The target was a DUF2795 domain-containing protein from the Terrabacteria group.

Target sequence: MAGTDASRPDPPTRGPTVAINPIELQKHLSGLDYPASKDAIVKKAEESGADSDTLDALQGIADKEYDAPTAINAAVSDAS

Starting nanobody, numbered sequentially along the chain: QVQLQESGGGLVQAGGSLRLSCAASRSIFGDYMMNWYRQPPGMQRELVATIFSDGDTDYADSVKGRFTISRDRARNTVYLQMNSLKPEDTGVYYCNALIFESGSFYADDYWGQGTQVTVSS

A model of the two together, with the target as the first chain:
Amino acid sequence: MAGTDASRPDPPTRGPTVAINPIELQKHLSGLDYPASKDAIVKKAEESGADSDTLDALQGIADKEYDAPTAINAAVSDAS
Amino acid sequence: QVQLQESGGGLVQAGGSLRLSCAASRSIFGDYMMNWYRQPPGMQRELVATIFSDGDTDYADSVKGRFTISRDRARNTVYLQMNSLKPEDTGVYYCNALIFESGSFYADDYWGQGTQVTVSS
Repeated sequence: MAGTDASRPDPPTRGPTVAINPIELQKHLSGLDYPASKDAIVKKAEESGADSDTLDALQGIADKEYDAPTAINAAVSDAS
Repeated sequence: QVQLQESGGGLVQAGGSLRLSCAASRSIFGDYMMNWYRQPPGMQRELVATIFSDGDTDYADSVKGRFTISRDRARNTVYLQMNSLKPEDTGVYYCNALIFESGSFYADDYWGQGTQVTVSS
């Protein structure tokens, strides 16, 4: 059986702007020191066991320093 | 929209305890985080503790085992219990709320005015 092309459509393009819940994303970044670089953010998420969808989302953010948790969530949304 | 008021700061001897309170002007629903930050003298503000809307908590390594964040939903209040205080815990403590819009990673970001904590040796 085809697991990737079952007759179900892709998720609505207008609804989800993110692959994960913003609270779940922030939980993976718990304990992060700010300001934080993109590399530090991705490393923290890896260490906390974030799944591939979360890591892919974080790896897509702009390569800069982030000064607060809300800046990271906005960056993930913008990269989507 | 949401106003946050800290209280409970003061002067305390090393080894002592303080409980900080952060009262919100209204109930907060949905996806949100409540954070405590501190700013030591002459240093940048640092995140100390977080309570998530589902009740999970997290702490900076420097305060683990000594500080506890908790929530009283009936009083719209978040607490920071600080035990075994050290002089390096001295600073202005700020309450912060991140309230996420439904279906979005964008959050409204609210801050209190801060309360001074001074730990003497």

Every structure and outcome here came from computational prediction, and none from a laboratory measurement.

## Design 1: positions 32 and 105

We began with phenylalanine in place of the binder's Tyr32 and leucine in place of Phe105. The pair outperformed the starting nanobody in silico and became the reference. Position 32, in CDR1, only grazed the target's Ile23 either way. In CDR3, Leu105 kept the packing against target Ile20, Pro22, Asn73 and Val76, gave up Val18 and Leu25, and reached Ser77. A branched side chain may have suited this largely nonpolar patch, though neither substitution was tested alone.

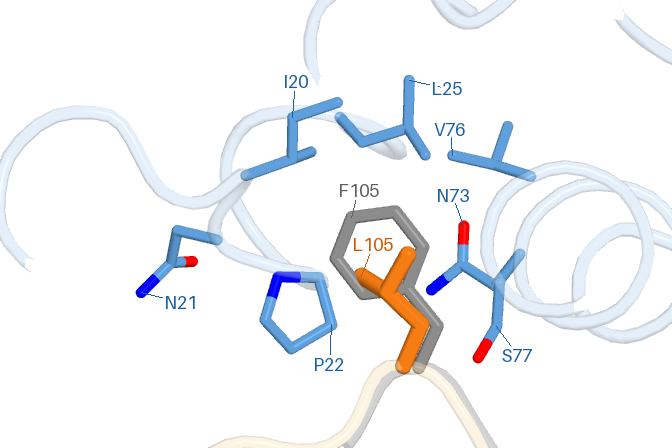
Leucine (orange) in place of Phe105 (gray), with target residues in blue, including Ile20, Pro22, Asn73, Val76 and Ser77. Throughout, dashed lines are the polar contacts of just the one model drawn; some don't hold up in repeat predictions, and the text doesn't count them.

## Design 2: position 52

Glutamine in place of the binder's Phe52 was predicted to be strongly deleterious. This CDR2 ring had rested on the target's Ile23, Gln26 and Lys27, and without it no reliable binding pose emerged. A flexible amide was probably a poor substitute for a broad, flat surface.

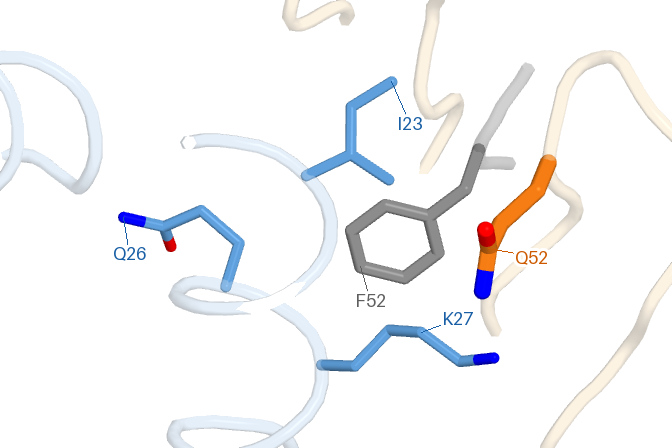
Glutamine in place of Phe52, with target Ile23, Gln26 and Lys27.

## Design 3: positions 98 and 106

With proline in place of Leu98 and phenylalanine in place of Tyr106, both in CDR3, the binder underperformed in silico. Leu98 had packed against the target's Thr70, while Tyr106 had lain on target Ala74 and Ser77 and hydrogen-bonded to Asp78. The new pose was uncertain. Either proline's backbone constraint or the missing hydroxyl could have been responsible.

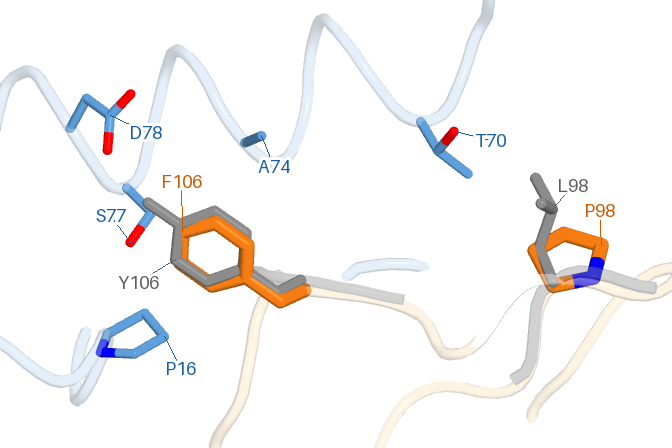
Proline in place of Leu98 and phenylalanine in place of Tyr106, with target Thr70, Ala74, Ser77 and Asp78.

## Design 4: position 53

Threonine in place of Ser53, in CDR2, gave a nanobody predicted to bind worse. The serine had only brushed the target's Ile23, and the variant could not be placed with confidence. So faint a contact did not explain the loss.

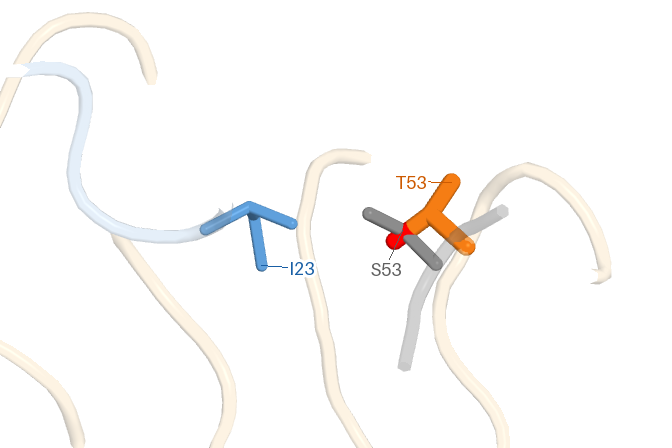
Threonine in place of Ser53, with target Ile23.

## Design 5: position 58

Arginine in place of the binder's Asp58 was predicted to be beneficial, and this design became the reference. The CDR2 aspartate had packed against the target's Ser30 and hydrogen-bonded to it and to the Gly31 backbone. Arginine gave up those bonds and lay against target Lys27 and Ser30. Its long side chain may have offered more useful packing, despite the lysine's like charge.

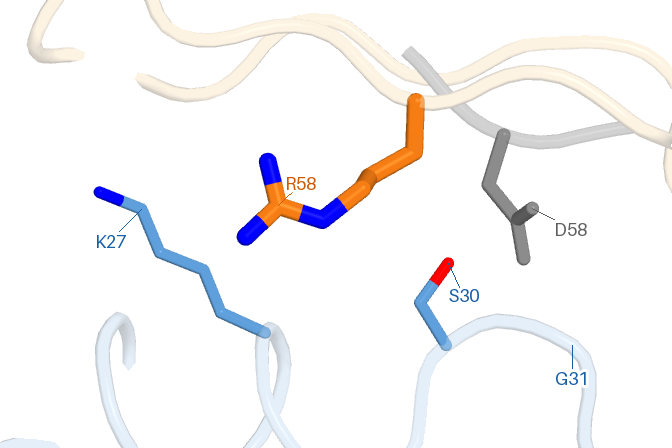
Arginine in place of Asp58, with target Lys27, Ser30 and Gly31.

## Design 6: positions 52 and 53

Next came aspartate in place of Phe52 and valine in place of Ser53, and the binder underperformed badly in silico. No dependable pose remained. Losing the ring that covered the target's Ile23, Gln26 and Lys27 was a likely cause, although valine may have contributed.

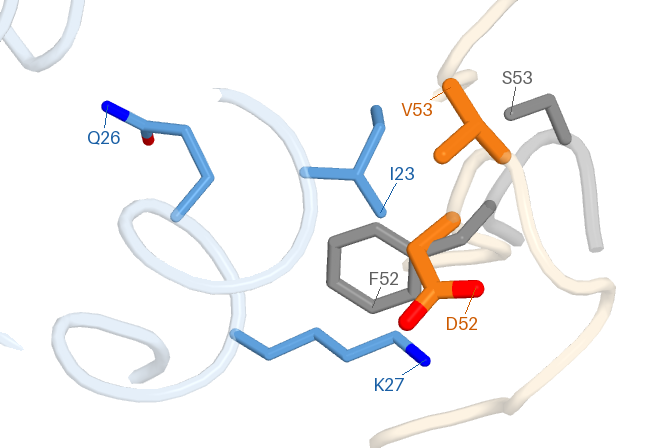
Aspartate in place of Phe52 and valine in place of Ser53, laid onto the earlier pose with target Ile23, Gln26 and Lys27.

## Design 7: positions 58 and 100

A nanobody with aspartate in place of Arg58 and leucine in place of Phe100 was predicted to bind worse. The pose shifted. Asp58 touched the target's Ser30 and bonded to the Gly31 backbone again, but left Lys27. In CDR3, Phe100 had covered target Pro22 and Ile23, whereas leucine met Asn21. The binder's Leu105 also lost target Pro22 and a backbone hydrogen bond to Asn73, and new packing elsewhere apparently did not compensate. Because this design undid an earlier gain, Leu100's own effect was unclear.

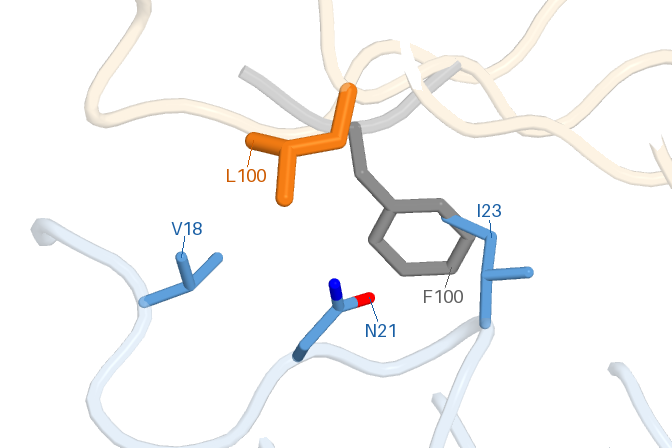
Leucine in place of Phe100, with the old binder laid onto the new pose beside target Val18, Asn21 and Ile23.

## Design 8: position 107

Tyrosine in place of the binder's Ala107 was predicted to be highly deleterious. The CDR3 alanine had barely reached the target's Thr70. Tyrosine appeared in a different pose, packing against target Gly15, Val18 and Pro22, with a backbone-to-backbone hydrogen bond to Gly15. The original arrangement probably had no room for the ring.

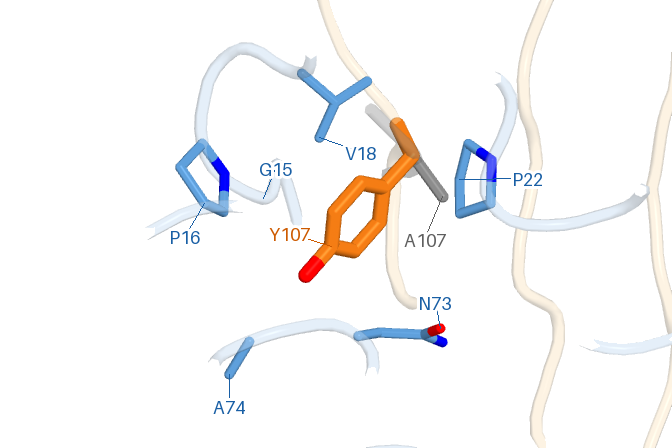
Tyrosine in place of Ala107, with the old binder laid onto the new pose beside target Gly15, Val18 and Pro22.

## Design 9: positions 52 and 53

Valine in place of Phe52, together with proline in place of Ser53, left the binder predicted to bind far worse. No convincing pose was found. Valine was perhaps too short to span the target's Ile23, Gln26 and Lys27, and proline may have distorted CDR2.

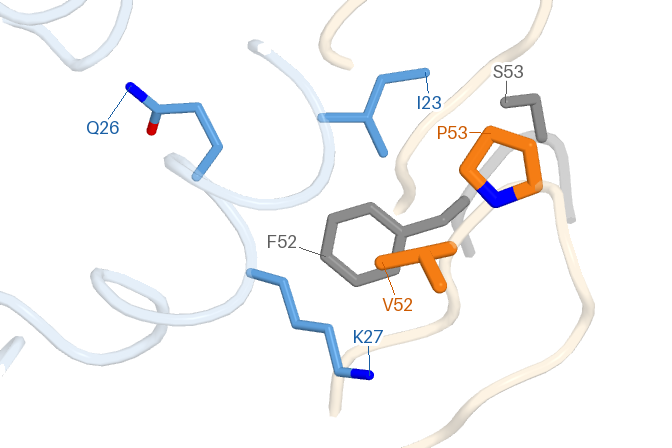
Valine in place of Phe52 and proline in place of Ser53, with target Ile23, Gln26 and Lys27.

## Design 10: positions 56 and 104

With glutamate in place of Asp56 and asparagine in place of Ser104, the nanobody underperformed by a wide margin in silico. Asp56, in CDR2, had packed against the target's Lys27 and formed a salt bridge with it, while Ser104, in CDR3, had skimmed target Pro22. The variant had no settled pose. Keeping the charge was not enough, perhaps because side-chain length mattered, or because asparagine disturbed its loop.

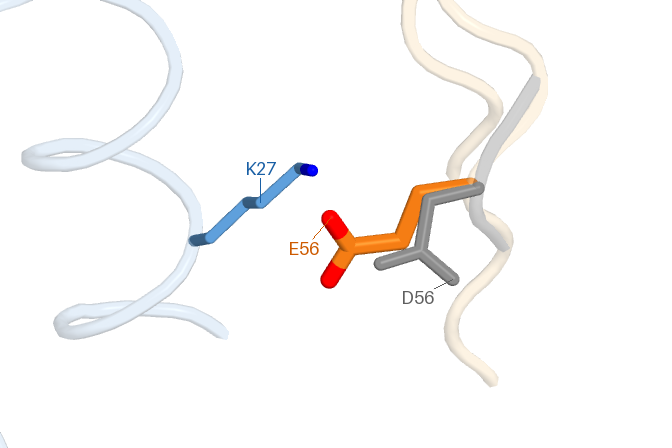
Glutamate in place of Asp56, laid onto the earlier pose with target Lys27.

## Design 11: position 32

Isoleucine in place of the binder's Phe32 was predicted to be neutral, so the reference stayed. Both side chains made only glancing contact with the target's Ile23, suggesting that a ring was unnecessary here.

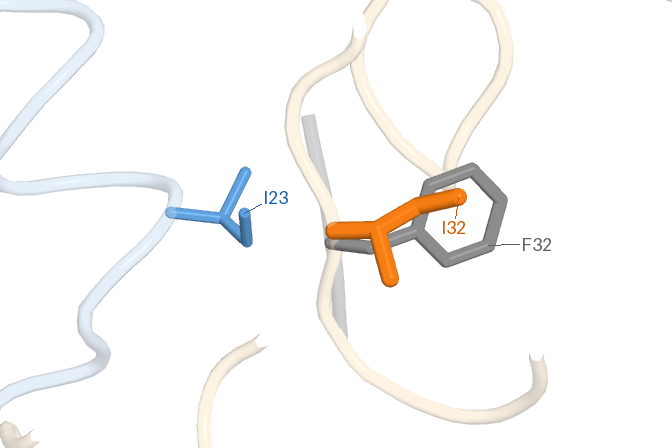
Isoleucine in place of Phe32, with target Ile23.

## Design 12: positions 54 and 58

Tryptophan in place of Asp54 and threonine in place of Arg58, both in CDR2, were together predicted to be severely deleterious. Asp54 had formed a salt bridge with the target's Lys27, although it sat near the like-charged Glu24. Arg58 had packed on target Lys27 and Ser30. The pose became unreliable, plausibly because both substitutions disturbed the surroundings of that lysine.

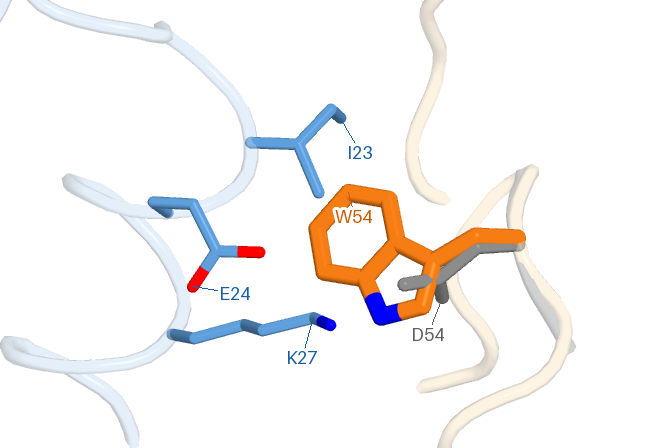
Tryptophan in place of Asp54, laid onto the earlier pose with target Ile23, Glu24 and Lys27.

## Design 13: position 52

With tyrosine in place of Phe52, the nanobody was predicted to bind better, and it became the reference. The ring still packed against the target's Ile23 and Lys27, though no longer against Gln26. No hydrogen bond appeared for the hydroxyl, so the contacts left the gain unexplained.

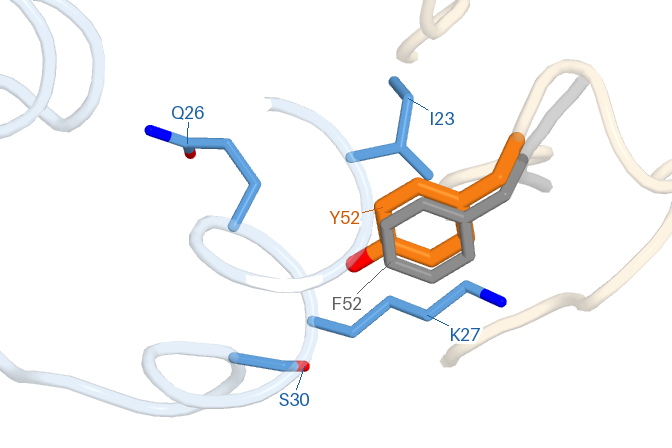
Tyrosine in place of Phe52, with target Ile23, Gln26, Lys27 and Ser30.

## Design 14: positions 29 and 98

Glutamate in place of the binder's Phe29 and alanine in place of Leu98 outperformed the reference in silico, and both were carried forward. Position 29, in CDR1, had no consistent target contact before or after. Ala98 only grazed the target's Thr70, where leucine had packed. Meanwhile, binder Ala107 packed against that threonine, binder Asp109 hydrogen-bonded to it, and binder Phe100 gained target Asn73. Removing bulk may have let CDR3 settle closer, but a contribution from Glu29 could not be excluded.

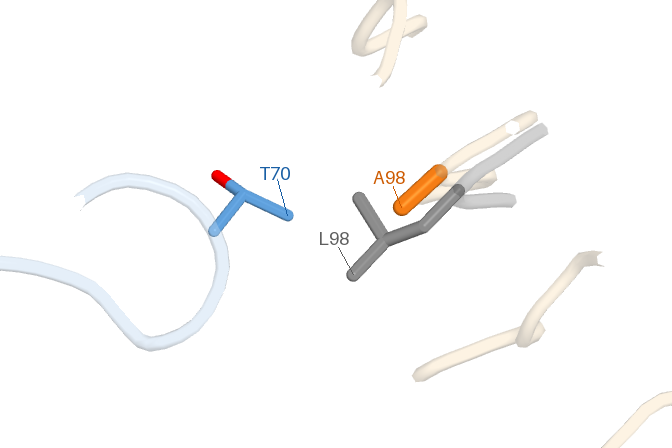
Alanine in place of Leu98, with target Thr70.

## Design 15: position 52

Aspartate in place of the binder's Tyr52 underperformed sharply in silico. It still touched the target's Ile23 but lost Lys27, forming no salt bridge despite the opposite charge. Binder Asp31 also lost target Pro22, and binder Ala107 lost target Thr70. The ring seemed to support the seating of the wider interface.

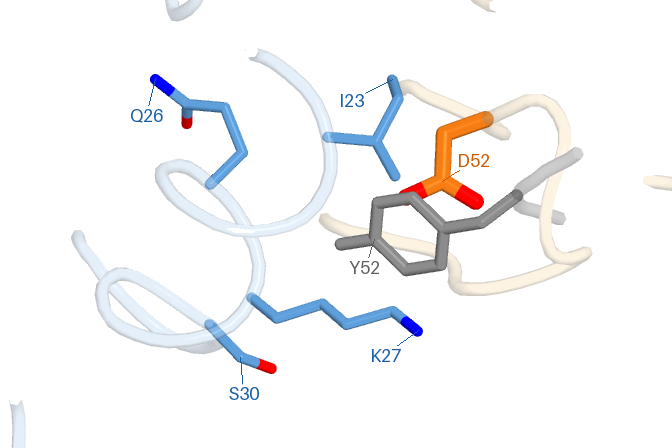
Aspartate in place of Tyr52, with target Ile23, Gln26, Lys27 and Ser30.

## Design 16: position 56

Tyrosine in place of Asp56 produced a binder predicted to bind much worse. It packed against the target's Lys27, and binder Tyr52 gained target Gln26, but position 56 no longer made its salt bridge. Packing apparently could not replace a short acidic side chain here.

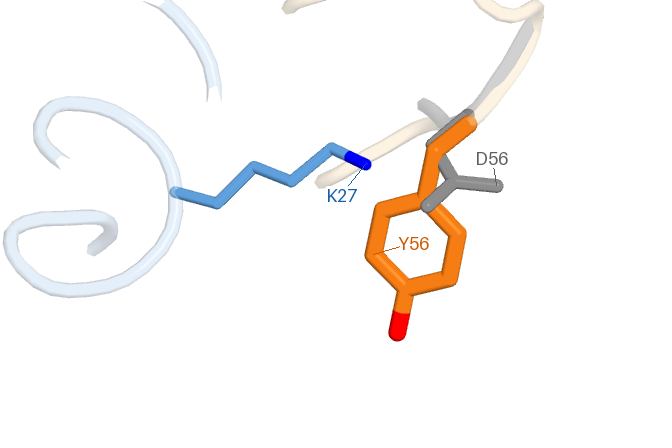
Tyrosine in place of Asp56, with target Lys27.

## Design 17: positions 32 and 106

The combination of leucine in place of the binder's Phe32 and phenylalanine in place of Tyr106 was predicted to be strongly deleterious. Position 32 still just brushed the target's Ile23. Phe106 stayed on target Ala74 and Ser77 but lost the hydrogen bond to Asp78, and binder Asp31 came away from target Pro22. Since isoleucine had been tolerated at 32, the missing hydroxyl was the likelier cause, though it was not isolated.

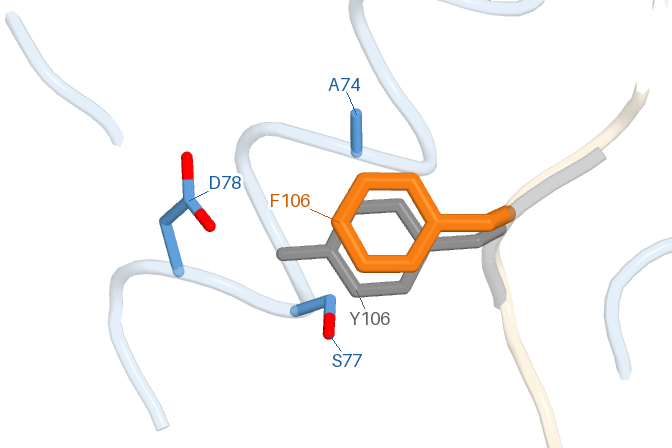
Phenylalanine in place of Tyr106, with target Ala74, Ser77 and Asp78.

## Design 18: positions 33 and 54

With asparagine in place of both Met33 and Asp54, the nanobody was predicted to bind far worse. Met33, in CDR1, had packed against the target's Gln26, and Asp54 had paired with target Lys27. No trustworthy pose emerged. Any relief of repulsion from target Glu24 was presumably outweighed by losing the salt bridge, the methionine's packing, or both.

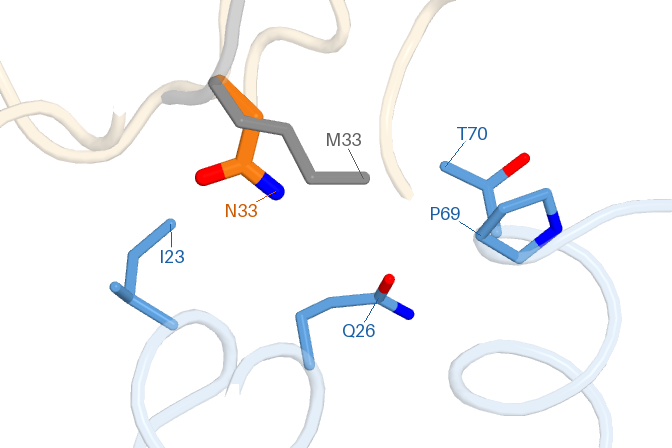
Asparagine in place of Met33, laid onto the earlier pose with target Ile23, Gln26, Pro69 and Thr70.

## Design 19: position 106

Valine in place of the binder's Tyr106 underperformed heavily in silico, and its pose was unresolved. Valine had neither a ring to lay across the target's Ala74 and Ser77 nor a hydroxyl for Asp78, and probably both losses mattered.

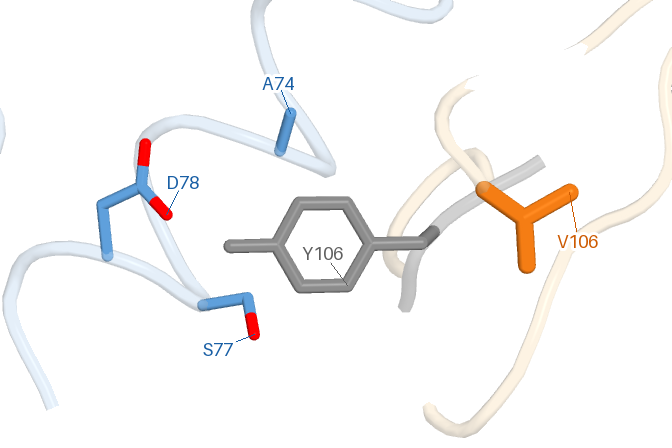
Valine in place of Tyr106, laid onto the earlier pose with target Ala74, Ser77 and Asp78.

## What the predictions favored

The best overall was design 14, carrying Glu29, Phe32, Tyr52, Arg58, Ala98 and Leu105. It far outperformed the starting nanobody in silico, with a confidently predicted interface.

Final sequence: QVQLQESGGGLVQAGGSLRLSCAASRSIEGDFMMNWYRQPPGMQRELVATIYSDGDTRYADSVKGRFTISRDRARNTVYLQMNSLKPEDTGVYYCNAAIFESGSLYADDYWGQGTQVTVSS

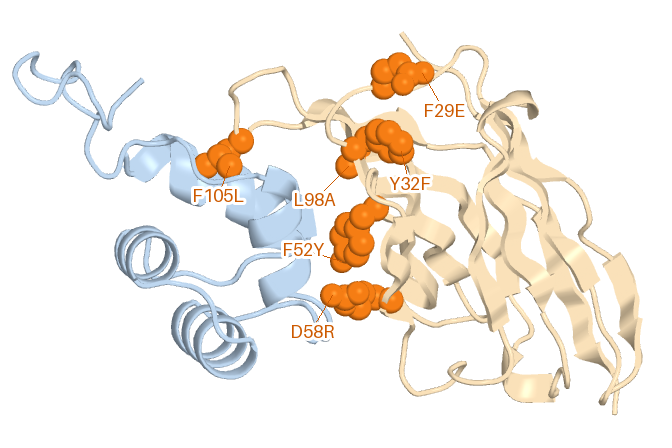
The whole final complex, with the target pale blue, the binder pale orange and side chains that differ from the start as orange spheres.

Around the target's Ile23 and Lys27, the predictions favored an aromatic ring at binder position 52, preferably tyrosine, and aspartates at 54 and 56 to pair with the lysine. They preferred arginine to aspartate at 58, beside target Ser30. Binder Asp31 packed on target Pro22 and Ile23, and binder Met33 on target Gln26.

In CDR3, they favored Phe100 and Leu105 over the patch around target Pro22 and Asn73, and Tyr106 bonded to target Asp78. Small residues at binder positions 98 and 107 suited the approach to target Thr70, where binder Asp109 made a hydrogen bond. The evidence for binder positions 33, 54, 98, 100 and 105 came only from paired substitutions and was less certain.

The changes to avoid, by these predictions, were removing the binder's ring at 52, replacing Ser53 or either lysine-pairing aspartate, giving up Tyr106, and adding bulk at 107.